# Nanobody mutations at the interface with a bacterial galactosyldiacylglycerol synthase

The target, a bacterial galactosyldiacylglycerol synthase (possibly just one domain of it): MITLREKDSGKLIGSITESDLKILIDALEEESSTDQDYYVDAATLDKIQEDTPYAVNTVTLLRAALGSNEGIDIVWSRG

The starting nanobody, numbered sequentially along the chain: QVQLQESGGGLVQAGGSLRLSCAASGNSDELYLLGWYRQAPGKEREFVAAIADTGRAFYADSVKGRFTISRDNAKNTVYLQMNSLKPEDTAVYYCASLPWGYWGQGTQVTVSS

The predicted pose of the binder on its target:
């Protein structure tokens, strides 16, 4: 079980599977990125949803967490 | 922990309407995103709709325009208004708390032709 949270606030986003985490990381690592601080925006979520229709649960969690913000920084933990 | 109780299922003719309700209780961080999944016989459970405590709604493409999700934050109750129902909508509908993947016992919706 993988737990997603907003980096700054620590706010719970939700839990996802290991395979959904891989989908998310692969999509985010296609951008110029740094270590463990993953930045998520609406464009990335749109692409994940388009490319991976079965990942709707993870995309919906992240869209809800994103709200009206341009993007959010997320962190994940196992367990 | 999280408690979810669905109601409102039943038998309806194609083209008809039903309104599902879900009473939810639990910690606020677990209730910020509530929604509905459904599972038809022989199929995997699929996402239908979700609504955040901000009121922002999300829909599967297959139900967009026909279903409307809403919530009453004071009561932590979520509603799914289902219009223009099709036989393909026949399924057990589960209320869910999406952050940790809790869901209720389900309510049967059957749409006859």
């Amino acid at each position: 079980m993988i737990t997603l949270r907003e980096k700054d606030s620590g706010k719970l986003i939700g839990s996802i599977t290991e395979s959904d985490l891989k989908i998310l990381i692969d999509a985010l690592e296609e951008e110029s990125s740094t270590d463990q601080d993953y930045y998520v925006d609406a464009a990335t979520l749109d692409k994940i949803q388009e490319d991976t229709p079965y990942a709707v649960n993870t995309v919906t969690l992240l869209r809800a967490a994103l709200g009206s913000n341009e993007g959010i920084d997320i962190v994940w933990s196992r367990g | 922990q999280v408690q979810l109780q669905e109601s409102g299922g039943g038998l309806v003719q194609a083209g008809g309407s039903l309104r599902l309700s879900c009473a939810a209780s639990g910690n606020s961080d677990e209730l910020y995103l509530l929604g509905w999944y459904r599972q038809a016989p022989g199929k995997e459970r699929e996402f239908v709709a979700a609504i955040a405590d901000t009121g922002r709604a999300f829909y599967a493409d297959s139900v967009k325009g026909r279903f409307t999700i809403s919530r009453d934050n004071a009561k932590n109750t979520v509603y799914l208004q289902m219009n223009s129902l099709k036989p393909e909508d026949t399924a057990v509908y589960y209320c869910a708390s999406l952050p940790w993947g809790y869901w209720g016992q389900g309510t049967q919706v059957t749409v006859s032709s």

All structures and binding effects here are model predictions, not experimental findings.

## CDR1 and CDR2

The first step was D29->K/L33->I in the binder's CDR1, where D29 lay against target L12 and L33 against the target's helical T60, L61 and A64. After these mutations, the binder was predicted to lose a great deal of affinity, so the starting design remained the running best. The model could not place the variant reliably, and either the charge reversal or the changed branching could have been responsible.

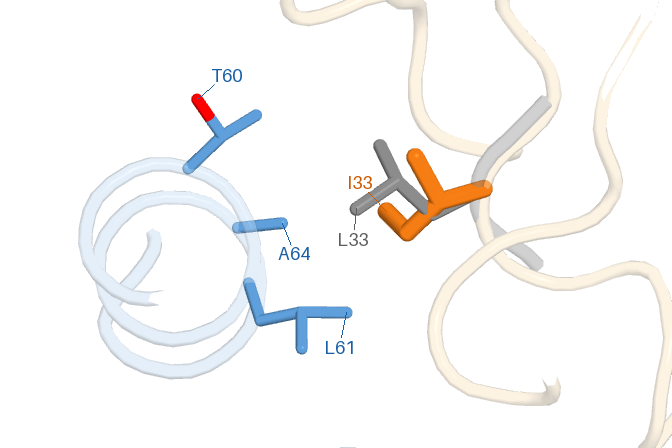
L33->I overlaid on the earlier pose beside target T60, L61 and A64, with the old side chain gray, the new one orange and target residues blue. Dashes in these pictures mark polar contacts in a single prediction; only those that persist from model to model count as bonds in the text.

Next, D29->T alone replaced the aspartate touching target L12. Per the model, it probably lowered affinity sharply, and it was dropped. No dependable pose emerged. The acidic group may matter, although the contact with a leucine does not explain why.

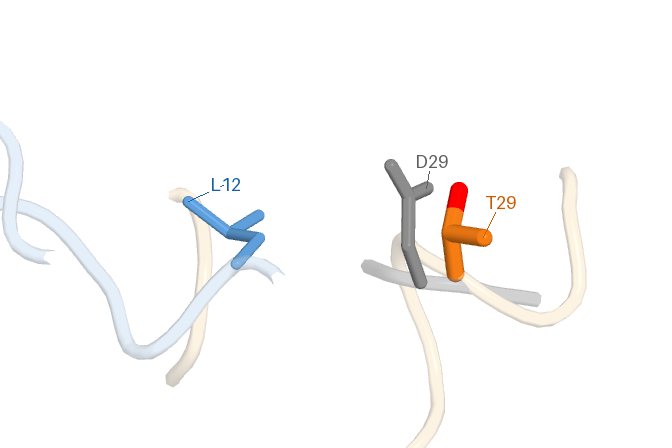
D29->T overlaid on the earlier pose, with target L12.

In CDR2, F58->I replaced a ring resting on target T60, R63 and A64. Within the binder, this change greatly decreased predicted affinity and was not kept. The binding mode became uncertain. Isoleucine is still hydrophobic, but branching close to the backbone may fit this helical surface poorly.

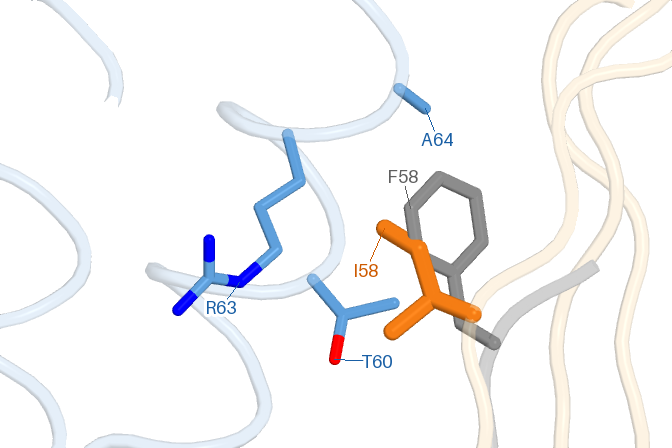
F58->I with target T60, R63 and A64.

## CDR3 and its partners in the other loops

L33->S/P99->F altered both the leucine on the target's helix and the CDR3 proline whose backbone hydrogen-bonded to target S15, in a strand. In the presence of this pair, modelled binding appeared greatly diminished, and the running best stood. With no settled pose, lost hydrophobic contact at 33 and added bulk at 99 were both plausible causes.

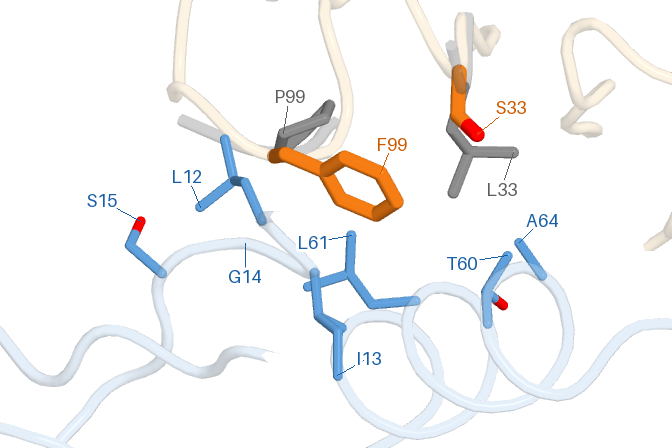
L33->S/P99->F overlaid on the earlier pose, with target L12 to S15, T60, L61 and A64.

Y32->F/L33->I changed the same leucine and its CDR1 neighbor Y32, which touched target I13 and hydrogen-bonded to its backbone. The variant gave a large predicted affinity loss and was discarded. Its placement was unreliable. Phenylalanine lacks tyrosine's hydrogen-bonding hydroxyl, but L33->I had also been in an earlier losing pair, so the blame could not be assigned.

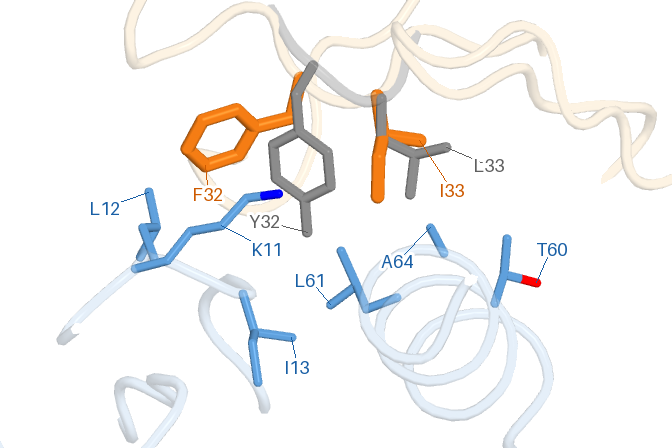
Y32->F/L33->I overlaid on the earlier pose, with target K11 to I13, T60, L61 and A64.

P99->R changed only the residue paired with target S15. Swapped into the running best, it severely impaired predicted binding and was rejected. The model found no convincing complex, perhaps because a long, charged side chain is hard to fit where two backbones come so close.

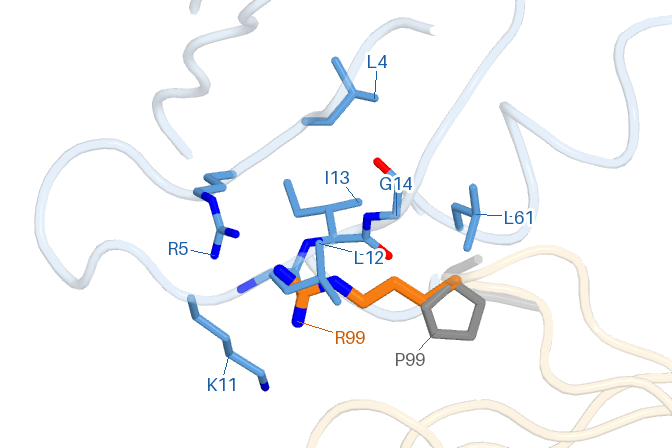
P99->R overlaid on the earlier pose, with target L4, R5, K11 to G14 and L61.

L98->Y replaced a CDR3 leucine that only grazed target T60 and L61. After this mutation, the binder was expected to show a steep loss in affinity, so L98 stayed. No trustworthy pose was found. Such light contacts do not explain the loss, though tyrosine might crowd the interface or reshape the loop.

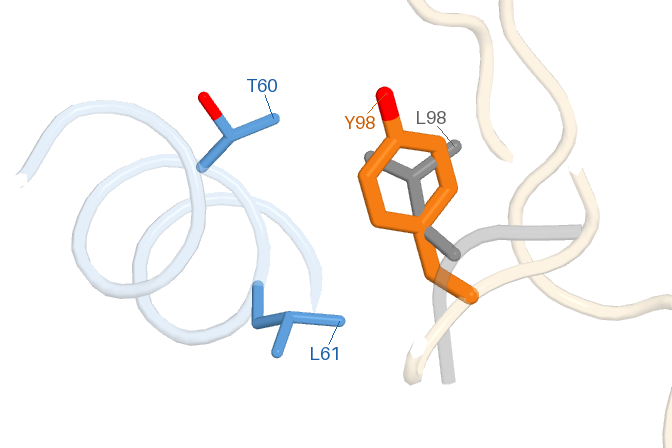
L98->Y overlaid on the earlier pose, with target T60 and L61.

F58->D/P99->H changed the ring on target T60, R63 and A64 along with the proline bonded to target S15. Per the model, the pair probably lowered affinity drastically, and neither mutation was kept. The pose was left unresolved. Aspartate might have paired with target R63, but it gives up a broad nonpolar surface, while histidine again added bulk at 99.

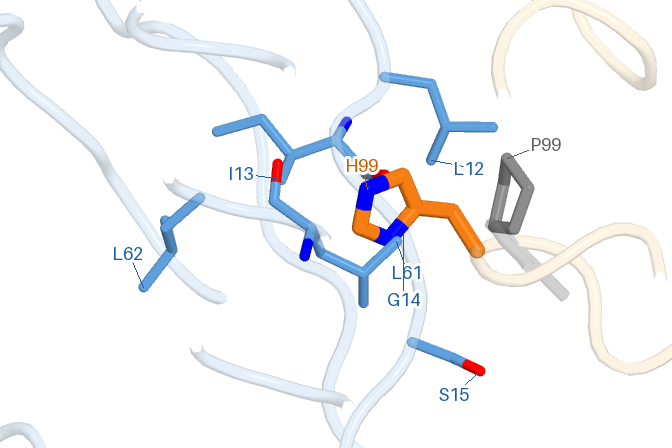
P99->H overlaid on the earlier pose, with target L12 to S15, L61 and L62.

D29->E/P99->V revisited the binder's contacts with target L12 and S15, respectively. Within the binder, these changes increased predicted affinity, and the variant became the running best. E29 still touched target L12. V99 kept the backbone hydrogen bonds to target S15 and also reached L12, although the binder's framework F47 lost contact with target T60. Valine is compact, nonpolar and comfortable in strands, and glutamate preserves the negative charge. Either could have helped, as they were not tested separately.

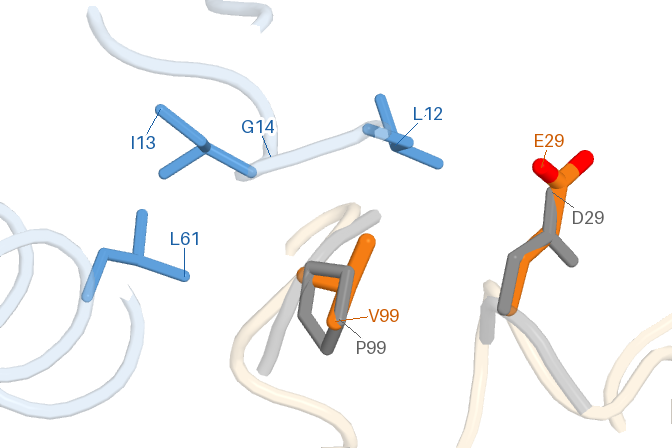
D29->E/P99->V with target L12, I13, G14 and L61.

## CDR1 between the target's strand and helix

Y32->A removed the ring that touched target I13 and the hydroxyl available to bond to its backbone. In its presence, modelled binding appeared much weaker, and the mutation was dropped. The binder no longer had a well-defined position, presumably because alanine can supply neither interaction.

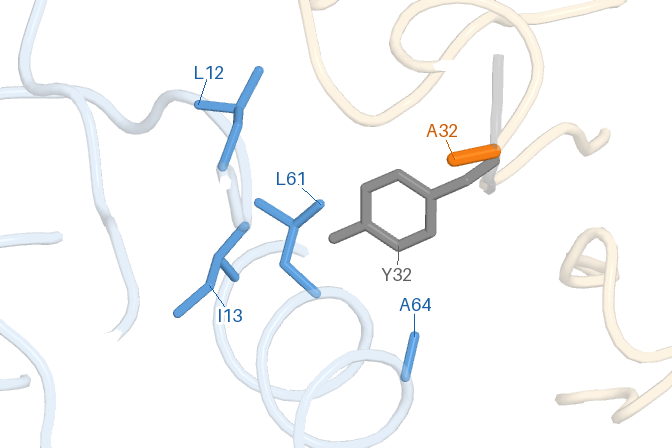
Y32->A with target L12, I13, L61 and A64.

Y32->W put a larger ring in place of that same tyrosine on target I13. This variant gave a predicted affinity gain and became the running best. W32 hydrogen-bonded to the backbone of target L12 and I13 and nestled against I13, A64 and A65. Elsewhere, binder F47 regained target T60 and binder W100 picked up target G14. The indole probably suited the site because it retains a hydrogen-bond donor while spanning from strand to helix.

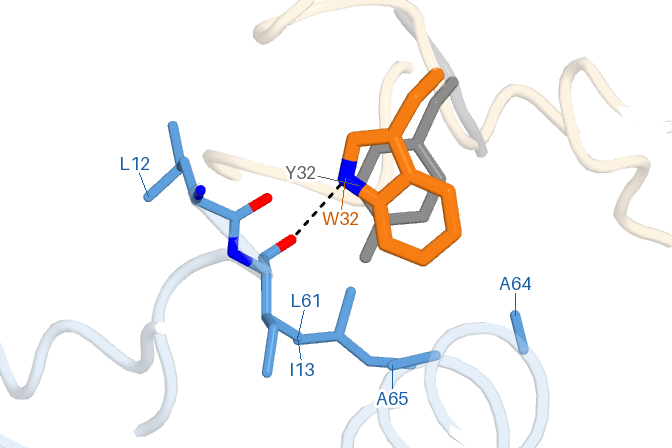
Y32->W with target L12, I13, L61, A64 and A65.

L33->F/F58->Y enlarged two binder residues on the helix: L33, now touching target L61 and A64, and F58, on target T60, R63 and A64. Swapped into the running best, the pair impaired predicted binding and was not kept. F33 gained target T60, but Y58 and binder L98 both lost it, and binder F47 lost target V56. The extra bulk may have shifted the binder along the helix, costing more than it added.

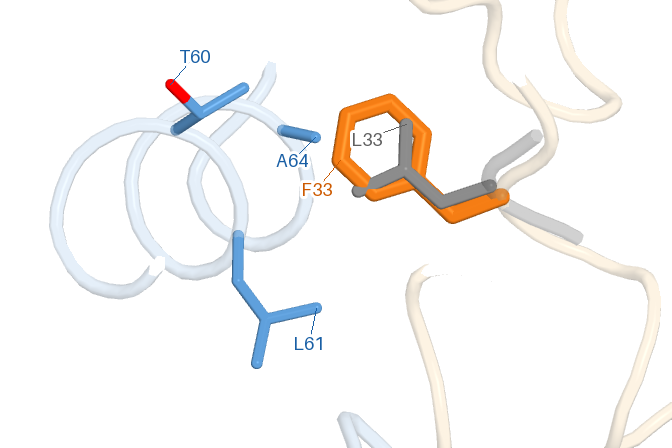
L33->F with target T60, L61 and A64.

## The CDR1 and CDR3 tryptophans and the CDR2 edge

W32->I/W100->Y replaced the binder's strand-to-helix bridge and the CDR3 tryptophan lying across target M1, T3, L12, G14 and S15. After these mutations, the binder was predicted to lose much of its affinity, and the running best was unchanged. No reliable pose remained. Isoleucine lacks the indole's reach and donor, making position 32 a suspect, though this pair could not establish that.

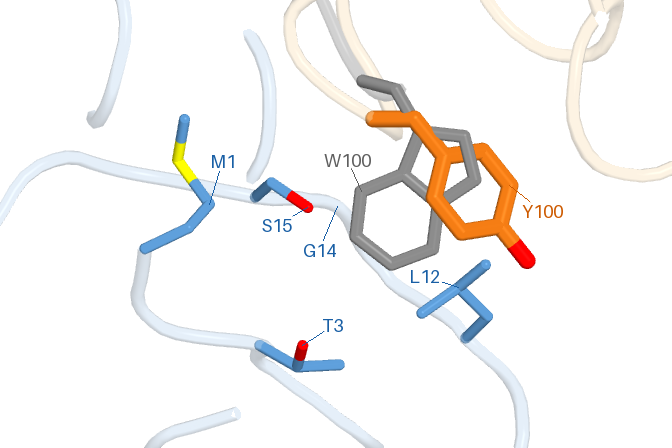
W100->Y with target M1, T3, L12, G14 and S15.

W100->S alone removed the ring covering that same target patch. Per the model, it probably left affinity about the same, so W100 was retained. S100 made no persistent target contact, while binder W32 gained target K11. Despite its broad footprint, the ring at 100 seemed to contribute little, which pointed further toward W32->I in the previous step.

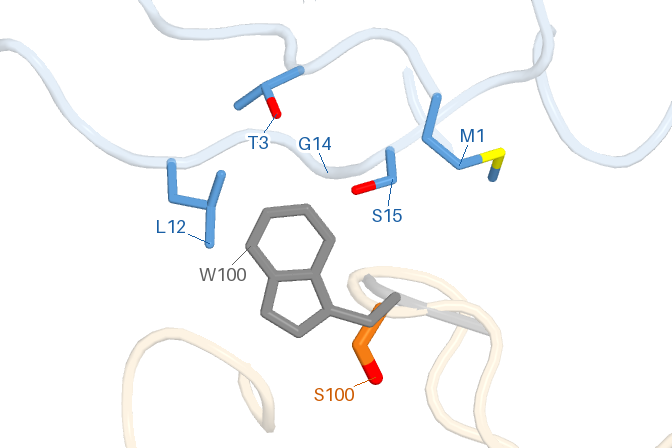
W100->S with target M1, T3, L12, G14 and S15.

R56->I/F58->L changed two CDR2 residues: R56, which by then hydrogen-bonded only to the backbone of target G67, and F58, on target T60, R63 and A64. Within the binder, the pair increased predicted affinity and was carried forward as the running best. I56 rested against target G67, L58 kept the phenylalanine's partners, and binder W32 gained target K11. Leucine branches farther from the backbone than isoleucine and may follow the helix better. Losing the arginine might also have eased repulsion from target R63, but neither mutation was isolated.

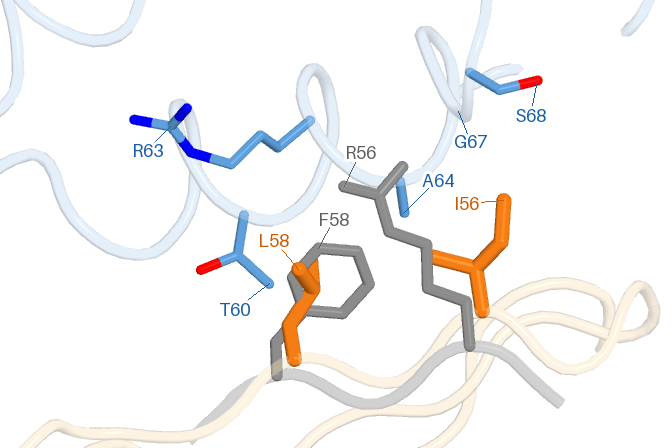
R56->I/F58->L with target T60, R63, A64, G67 and S68.

W32->L replaced the indole that touched target K11, I13, A64 and A65 and bonded to the backbone of L12 and I13. In its presence, modelled binding appeared sharply diminished, so W32 stayed. L32 only brushed target L12, and binder W100 lost target T3 and G14. Hydrophobicity alone was apparently not enough here.

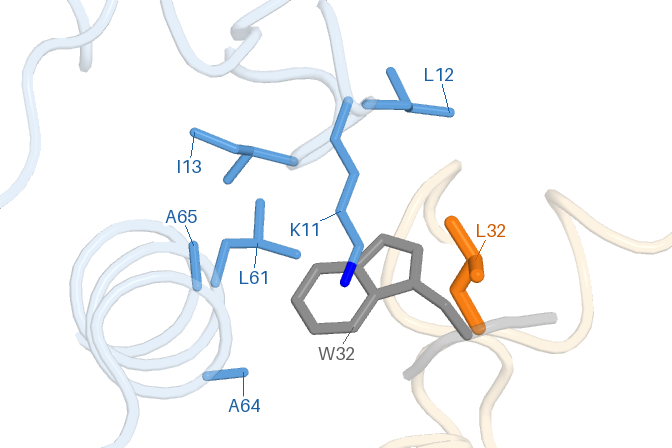
W32->L with target K11 to I13, L61, A64 and A65.

W100->L replaced the other tryptophan, then on target T3, L12, G14 and S15. The variant gave roughly equal predicted affinity and did not displace the running best. L100 only skimmed target S15. As with serine, giving up the ring's contacts seemed to cost little.

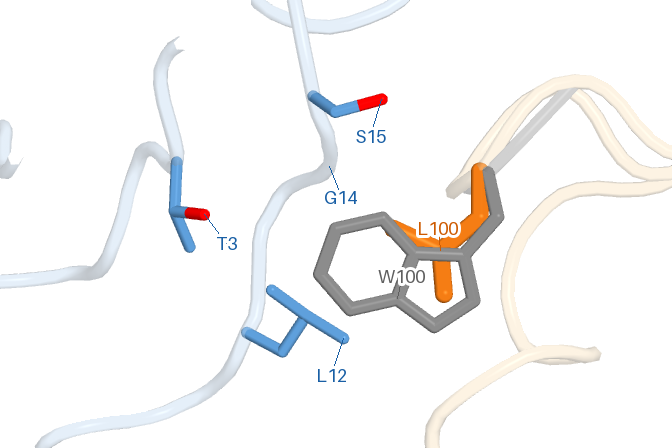
W100->L with target T3, L12, G14 and S15.

## CDR2 and CDR3 along the helix and strand

L58->M/L98->P changed the binder leucine on target T60, R63 and A64 and the one that now rested on target T60. Swapped into the running best, the pair badly impaired predicted binding and was rejected. The model could not settle on a pose. Proline may have distorted CDR3 just before its backbone pairing with the target, though methionine could also have contributed.

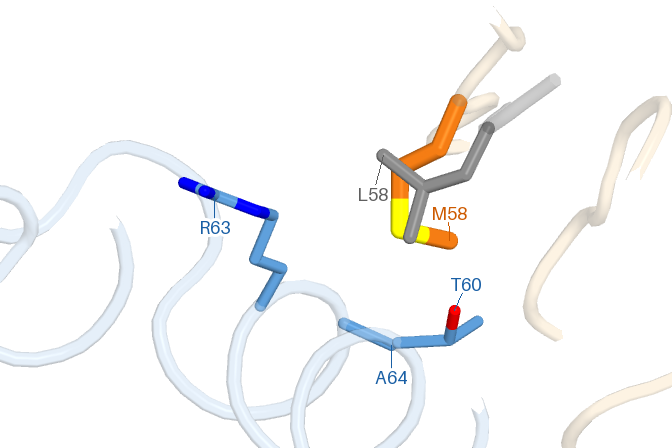
L58->M with target T60, R63 and A64.

V99->H/W100->Q replaced the valine that touched target L12 and paired with S15, plus the neighboring tryptophan on target T3, L12, G14 and S15. After these mutations, the binder was expected to show a large affinity loss, and they were dropped. The pose was again uncertain. Since position 100 had tolerated serine and leucine, histidine at 99 was the likelier cause.

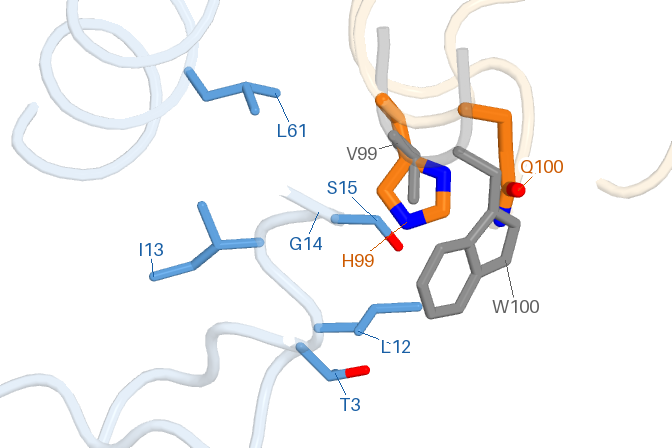
V99->H/W100->Q with target T3, L12 to S15 and L61.

## What this target wants from a binder

The overall best design carried D29->E/Y32->W/R56->I/F58->L/P99->V. It had a confidently modelled interface and was predicted to bind far better than the start.

Its sequence: QVQLQESGGGLVQAGGSLRLSCAASGNSEELWLLGWYRQAPGKEREFVAAIADTGIALYADSVKGRFTISRDNAKNTVYLQMNSLKPEDTAVYYCASLVWGYWGQGTQVTVSS

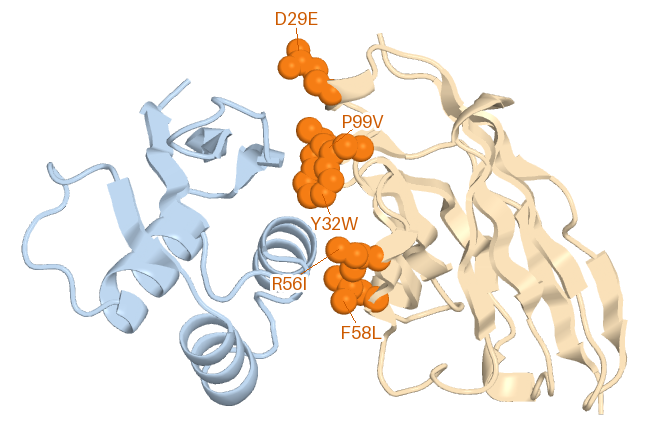
The whole final complex, with the target pale blue, the binder pale orange and side chains that differ from the start as orange spheres.

The predictions favor a binder that holds both the target's K11 to S15 stretch and its V56 to A65 helix. The clearest requirement was at binder position 32: a large aromatic with a hydrogen-bond donor, with tryptophan preferred to tyrosine. At 99, they favor a compact nonpolar residue such as valine, with its backbone paired to target S15. At 29, only acidic residues appeared in favored designs.

Against the helix, they favor leucines at binder positions 33, 58 and 98, with isoleucine at 56, although the evidence for 33, 56 and leucine at 58 came from paired mutations. The framework residues Y37, hydrogen-bonded to target N57, and F47, on target V56 and T60, also formed part of the interface but were never varied. Position 100 was forgiving despite its wide footprint.

The predictions argue against small or aliphatic residues at 32, bulky or charged ones at 99, threonine at 29, isoleucine at 58 and tyrosine at 98.